The surface covered by the binder was a set of β-strands and adjoining loops on prostate and testis expressed protein 4 from Hystricomorpha, where aromatic and aliphatic side chains lay among charged ones. The binder was a nanobody of 113 residues, numbered here sequentially, as is the target. All structures were computed, and every effect on binding reflects a prediction model's judgement of the interface, not a measurement.

Target sequence: MGVLAQVRHKQGLDKKGSEKIHTSEHPVKKMYTLLLLSFSLLGLREVRSLRCNTCIYSQQSRCMQGEGFCLAKNDEACATIYYYKSNEHLYSTHMCKYRCKEEHGRRGDLMRVTMCCYKNLCNIA

Starting nanobody: DVQLVESGGGLVQPGGSLRLSCAASESTIKDYSMAWYRQGPGEQRELVAVILSSGGPIYADSVKGRFTISRDNAKNMVYLLMSNLRPEDTAVYYCNRLGSQPWGQGTQVTVSS

A model of the two together, with the target as the first chain:
């Protein structure tokens, strides 16, 4: 997606052309210029990347299965979900999570806590 | 990584109050959910309270209404204000990032007449 250099509509790009490109404003040139700006904006959106830890489950600050990394997509954050029973930690999971929201829930003696964070590899055990 | 030191424990009578402190020395805690745990004699370590990175607190049912967790991100501190203490609150109290190890030395709280 980052296929071209930044080009601005009112740009000084005309000077490399021969004479006074300023004297001619064909619709095709405007359309071409707008297309170049469009690619530049798409390239800018691709610059954001957030790396997160993944782990199927972790206990005692160690990933027990499925240790790895993911690149967060748009609208994802690094997340850890903690599971407790009777206030004792059972295990956690670590992932890139779509529309991550910090929250908790209880059902009897079971508790689930979701943490979201937005720095590279911030969701460590 | 973050090093955490617990303090503020002591001997207190039933019904009394204590304020525990947790000092982080090397790294900021602002991006992490922090927790207090406790371990009584011969017991497993249990979660007491959580303060989310967004600031919201969560409490074990046994301490709800009596304990207050708070954080001061500018000072890299987490606090546990314990009120109306009972003998069953006697334990070593530990601070950590939620779900993390290793554990510090903790701070002893003893509630006794």

The model could not place the starting nanobody on the target with confidence. Each candidate was made from the working design, the best sequence up to that point, and compared with it. Changed residues always belong to the nanobody.

The first candidate carried Ser53→Thr in CDR2, and its predicted affinity was higher. Where there had been no reliable pose, Thr53 now formed hydrogen bonds to the target's Glu102 through its backbone and side chain. Threonine keeps serine's hydroxyl and adds a methyl group, which may have helped orient the hydroxyl toward the carboxylate. This candidate became the working design.

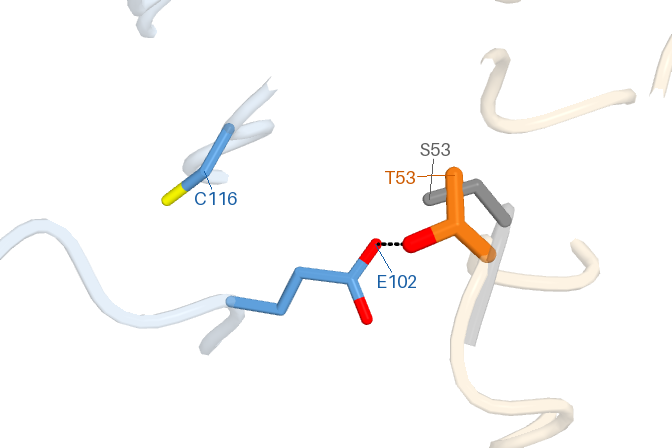
Ser53→Thr beside Glu102 and Cys116, with the old side chain in gray, the new one in orange and target residues in blue. Each close-up shows one of several predicted models, with close polar atoms joined by dashes; the description keeps to bonds found in a majority of the models.

Ser54→Gly in CDR2, together with Gln101→Glu in CDR3, was predicted to be severely damaging. Ser54 had also hydrogen-bonded to the target's Glu102, while Gln101 had rested against the target's Gln60 and Ser61, bonding to the latter through its backbone. The candidate had no dependable pose. Either the missing hydroxyl or the new negative charge could have been responsible.

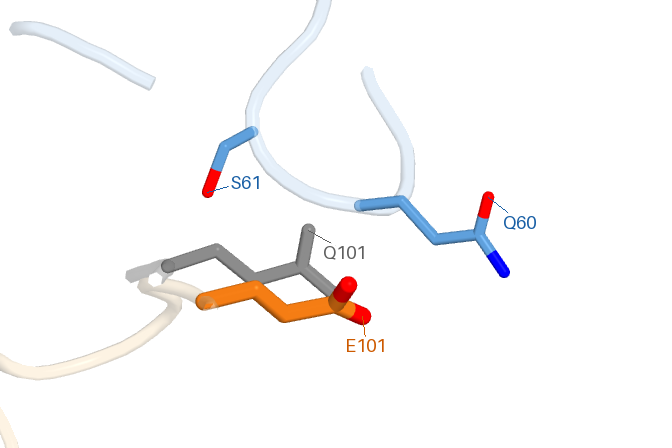
Gln101→Glu near the target's Gln60 and Ser61.

Pairing Tyr59→Phe in CDR2 with Gln101→Leu made the nanobody far less likely to bind, by the model. Tyr59 had used its backbone to hydrogen-bond to the target's Arg106, as Gln101 had to Ser61. Both replacements could in principle keep such bonds, so the contacts did not readily explain why the model could no longer place the binder.

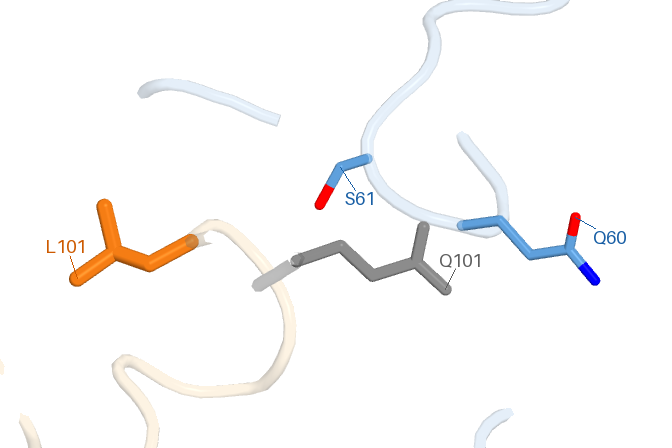
Gln101→Leu, laid onto the earlier design's pose, with the target's Gln60 and Ser61.

A candidate with Thr53→Lys and, in CDR3, Leu98→Met scored far below the working design. Thr53 had engaged the target's Glu102, and Leu98 had nestled against the target's Tyr82, Tyr84 and Val113, with a backbone hydrogen bond to Tyr82. No convincing pose remained. Lysine complements glutamate in charge but may have been too long here, and flexible methionine may have filled the hydrophobic patch less well than leucine.

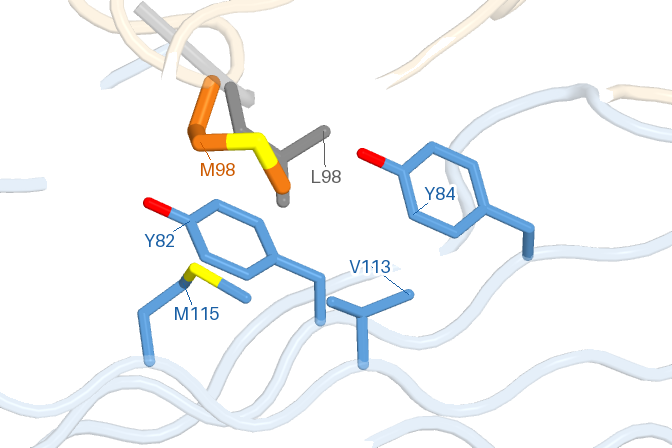
Leu98→Met among the target's Tyr82, Tyr84, Val113 and Met115.

Ile58→Gln in CDR2 was predicted to diminish binding sharply. Isoleucine had lain against His104 and Val113 on the target's strands, whereas with glutamine the placement became uncertain. As this was the only change, it suggested that the site preferred a branched, nonpolar side chain to an amide that is costly to strip of water.

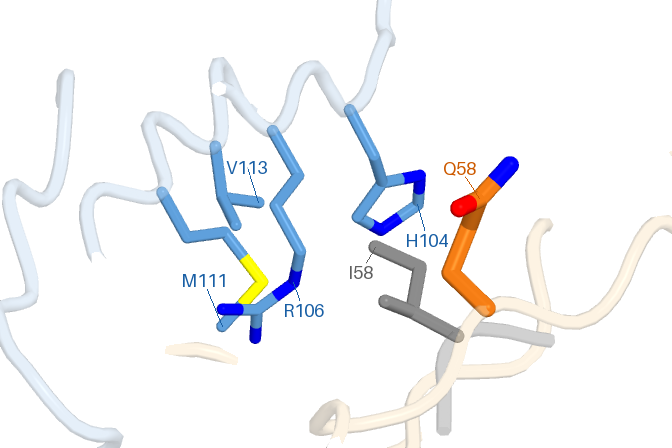
Ile58→Gln with the target's His104, Arg106, Met111 and Val113.

With Arg97→Lys in CDR3, predicted affinity was lower. Arg97 had leaned on the target's Ile124, and the lysine variant lacked a reliable pose. Positive charge alone was evidently insufficient, perhaps because arginine's greater reach and flat guanidinium group gave a better packing surface.

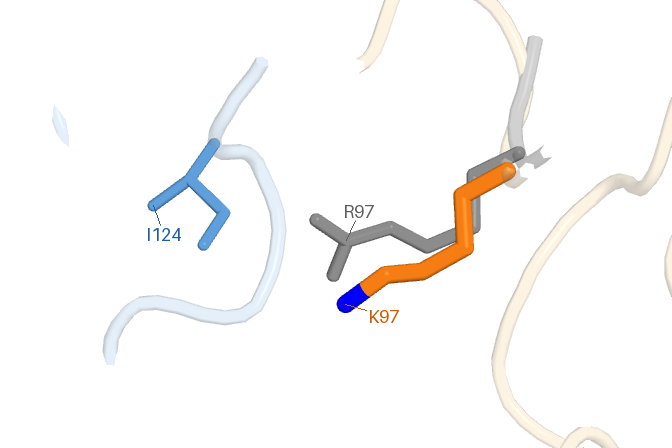
Arg97→Lys beside the target's Ile124.

Ser33→Ala in CDR1, combined with Gln101→Gly, was predicted to boost binding greatly. Ser33 had only grazed the target's Glu102 and Met115, but alanine settled against Met115, a natural partner for a methyl group. Gly101 gave up glutamine's packing against Gln60 and Ser61 while keeping the backbone bond to Ser61. Nearby, the nanobody's Gly99 gained a backbone hydrogen bond to the target's Tyr84, and Leu98 lost its bond to Tyr82. Better nonpolar contact and a more pliable CDR3 may each have contributed. Both changes entered the working design.

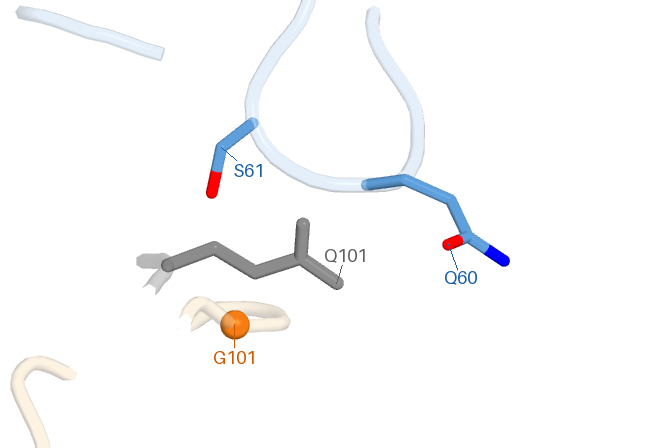
Gln101→Gly next to the target's Gln60 and Ser61.

The combination of Asp31→Asn in CDR1 and Leu98→Ile scored below this new working design. Asp31 had formed a salt bridge with the target's Lys119, and neutral asparagine made no persistent contact. Ile98 still touched Tyr82, Tyr84 and Val113, and the nanobody's Ser100 gained a hydrogen bond to the backbone of the target's Gln60. The lost salt bridge was the more evident explanation, although a poorer fit of isoleucine could not be excluded.

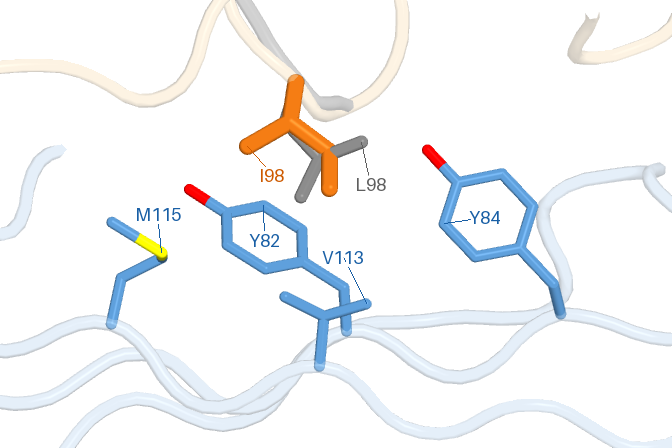
Leu98→Ile against the target's Tyr82, Tyr84, Val113 and Met115.

The reversion Thr53→Ser gave a much lower predicted affinity. Serine kept the hydrogen bonding to the target's Glu102 but lost the packing against Met115 that threonine had by then acquired. The comparison isolated threonine's methyl group and suggested that hydrogen bonding was only part of what this position supplied.

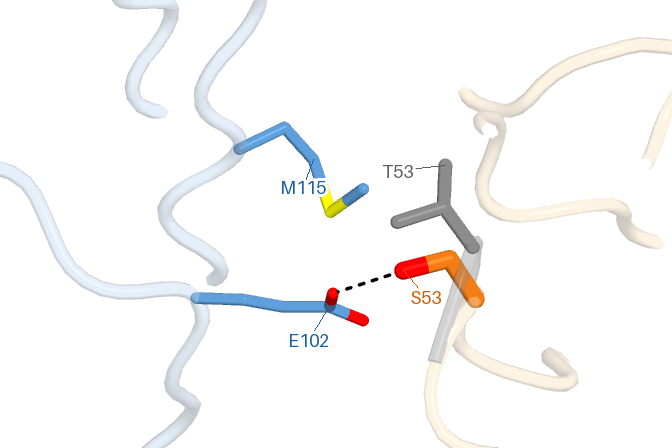
Thr53→Ser with the target's Glu102 and Met115.

Ser54→Arg left the nanobody less likely to bind, by the model. The backbone bond to the target's Glu102 survived, but the side-chain hydrogen bond disappeared, and no salt bridge replaced it. New packing of Ile58 against the target's Met111 and a restored Leu98 backbone bond to Tyr82 did not compensate. A short hydroxyl was apparently better placed to meet this carboxylate than a long, positive side chain.

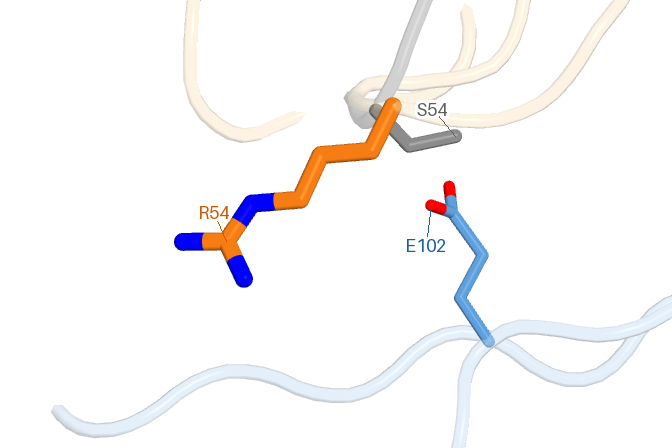
Ser54→Arg near the target's Glu102.

Thr53→Pro with Gly101→Glu was predicted to be highly damaging. Thr53 had contacted the target's Glu102 and Met115, and Gly101 had bonded to Ser61, but the variant could not be placed with confidence. Proline has neither a hydroxyl nor a backbone NH to offer a carboxylate, and glutamate added bulk and charge to CDR3. Either could have upset the interface.

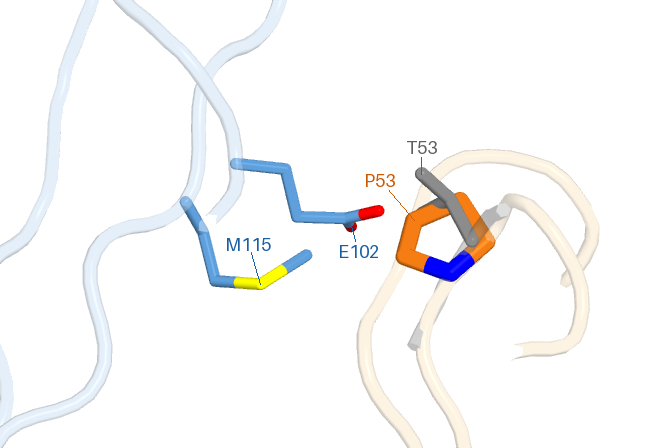
Thr53→Pro, laid onto the earlier design's pose, with the target's Glu102 and Met115.

Predicted affinity was also much lower for Leu98→Thr with Pro102→Gln, both in CDR3. Leu98 had covered the target's Tyr82, Tyr84 and Val113, whereas the nanobody's Pro102 had merely brushed Ser61. The model found no settled pose. A smaller, more polar threonine plausibly left the hydrophobic patch underfilled, though removing proline could also have loosened the loop.

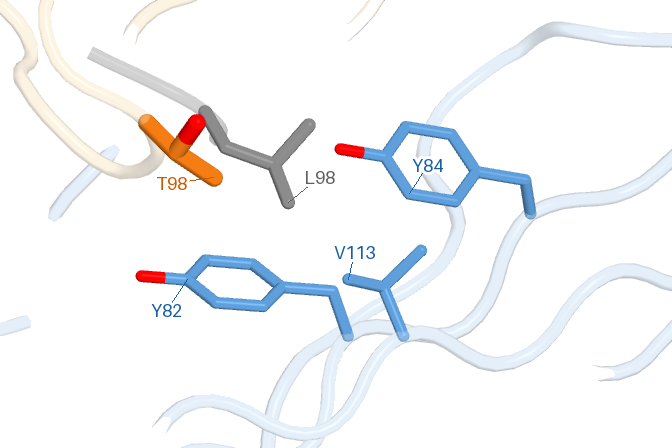
Leu98→Thr with the target's Tyr82, Tyr84 and Val113.

Tyr32→Val in CDR1 and Ser100→Gly in CDR3 were together predicted to be advantageous. Tyr32 had made only glancing contact with the target's Cys122 and Ile124, and valine made none consistently. Ser100 had formed backbone hydrogen bonds with the target's Ser61 and touched His89, whereas glycine just skimmed Ser61 and Tyr84. Thr53 also lost its backbone bond to Glu102. These losses did not explain the gain, which may have come from loop conformation. Both changes were carried into the working design.

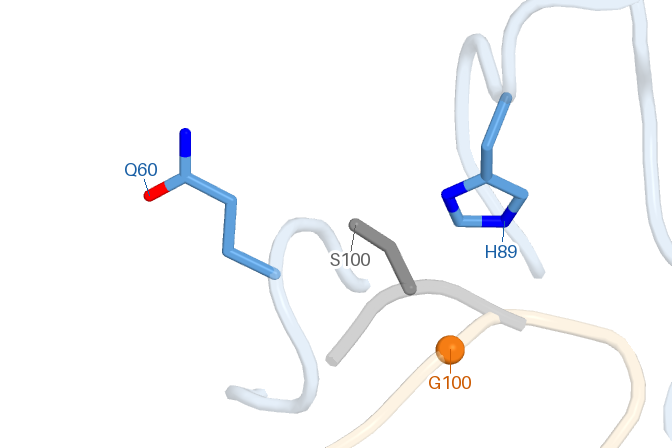
Ser100→Gly near the target's Gln60 and His89.

Thr53→Ile with Ile58→Lys was predicted to diminish binding greatly. Thr53 had linked the target's Glu102 and Met115, and Ile58 had rested on His104, but the variant had no trustworthy pose. Isoleucine kept the branching at position 53 without the hydroxyl, while lysine put a charge at position 58, where polar glutamine had already fared badly. Their separate effects were unresolved.

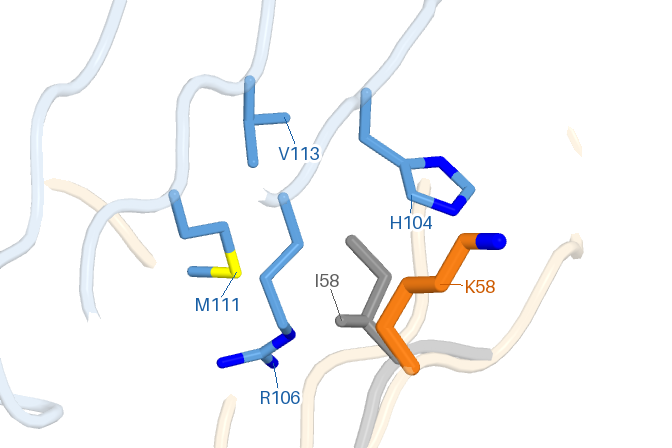
Ile58→Lys, laid onto the earlier design's pose, with the target's His104, Arg106, Met111 and Val113.

A candidate bearing Gly99→Ala and Gly100→Ile in CDR3 scored far below the working design. Ala99 lost glycine's backbone bond to the target's Tyr84 and only grazed Tyr82 and Ala125. Ile100, in place of glycine's light contacts, gained a backbone bond to Ser61 and packing against His89, and Thr53 recovered its backbone bond to Glu102. However, the Asp31 salt bridge to Lys119 disappeared, as did the packing of Thr53 against Met115 and of Arg97 against Ile124. The added bulk seemed to have shifted the nanobody, trading contacts across the interface for local ones.

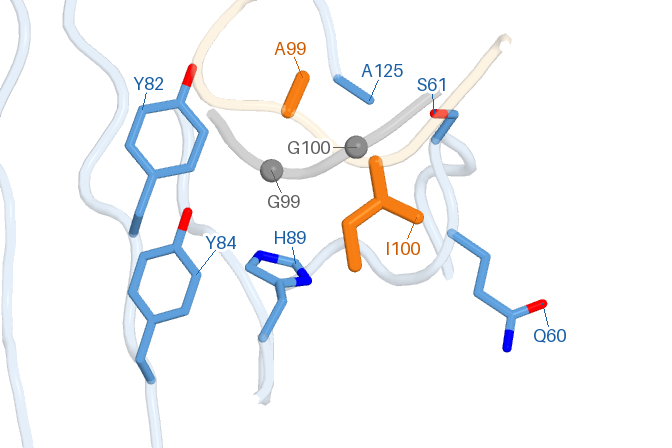
Gly99→Ala and Gly100→Ile amid the target's Gln60, Ser61, Tyr82, Tyr84, His89 and Ala125.

With Thr53→Leu and Ser54→Asp, the nanobody was much less likely to bind, by the model. Leu53 packed against the target's Met115 and Glu102 and bonded to Glu102 through its backbone, but lacked threonine's hydroxyl. Asp54 replaced serine's hydrogen bonds with a negative charge close to that same glutamate. Repulsion was a likely contributor, though the changes were not tested apart.

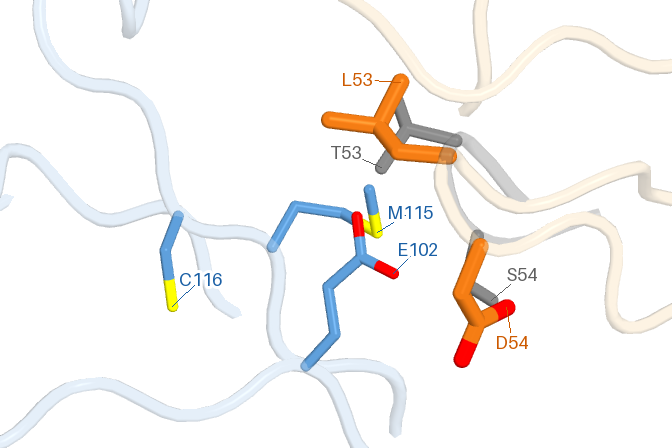
Thr53→Leu and Ser54→Asp beside the target's Glu102, Met115 and Cys116.

The best design overall was therefore the one carrying Tyr32→Val, Ser33→Ala, Ser53→Thr, Ser100→Gly and Gln101→Gly. It scored far above the starting nanobody, and its interface was predicted with confidence.

Final nanobody: DVQLVESGGGLVQPGGSLRLSCAASESTIKDVAMAWYRQGPGEQRELVAVILTSGGPIYADSVKGRFTISRDNAKNMVYLLMSNLRPEDTAVYYCNRLGGGPWGQGTQVTVSS

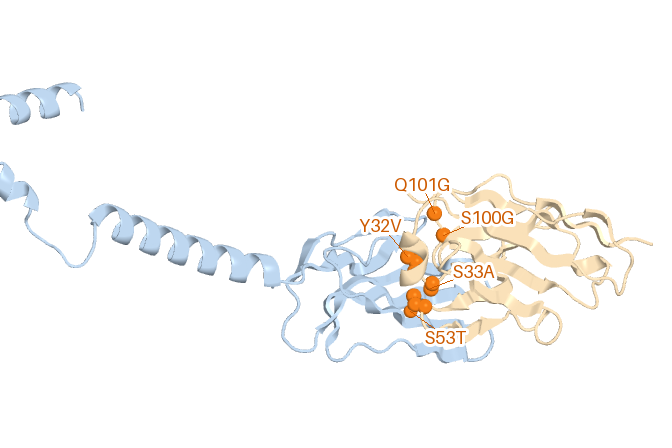
The final complex, with the target in pale blue, the nanobody in pale orange and side chains that differ from the start as orange spheres.

Taken together, the predictions favored short hydroxyl side chains facing the target's Glu102: threonine at binder position 53, which also reached Met115, and serine at 54. Nonpolar contact came from Ala33 against Met115, Leu52 against Glu102 and Met115, Ile58 against His104, and Leu98 against Tyr82, Tyr84 and Val113. The preferred designs kept Asp31 opposite the target's Lys119, and Arg97 against Ile124 and the backbone of Ala125. They had glycines at 99 to 101, with backbone bonds to the target's Tyr84 and Ser61, while Tyr59 bonded through its backbone to Arg106. The framework residues Tyr37, Gln44 and Leu47 met the target around Tyr84, Asn87 and Glu88, although, like Leu52, they were never varied.

The clearest things to avoid, by the model, were serine at 53, arginine at 54, glutamine at 58 and lysine at 97, each tested alone. Paired changes also argued, less firmly, against an acidic residue beside the target's Glu102, removal of the charge at 31, replacement of Leu98 and added bulk in the glycine stretch of CDR3.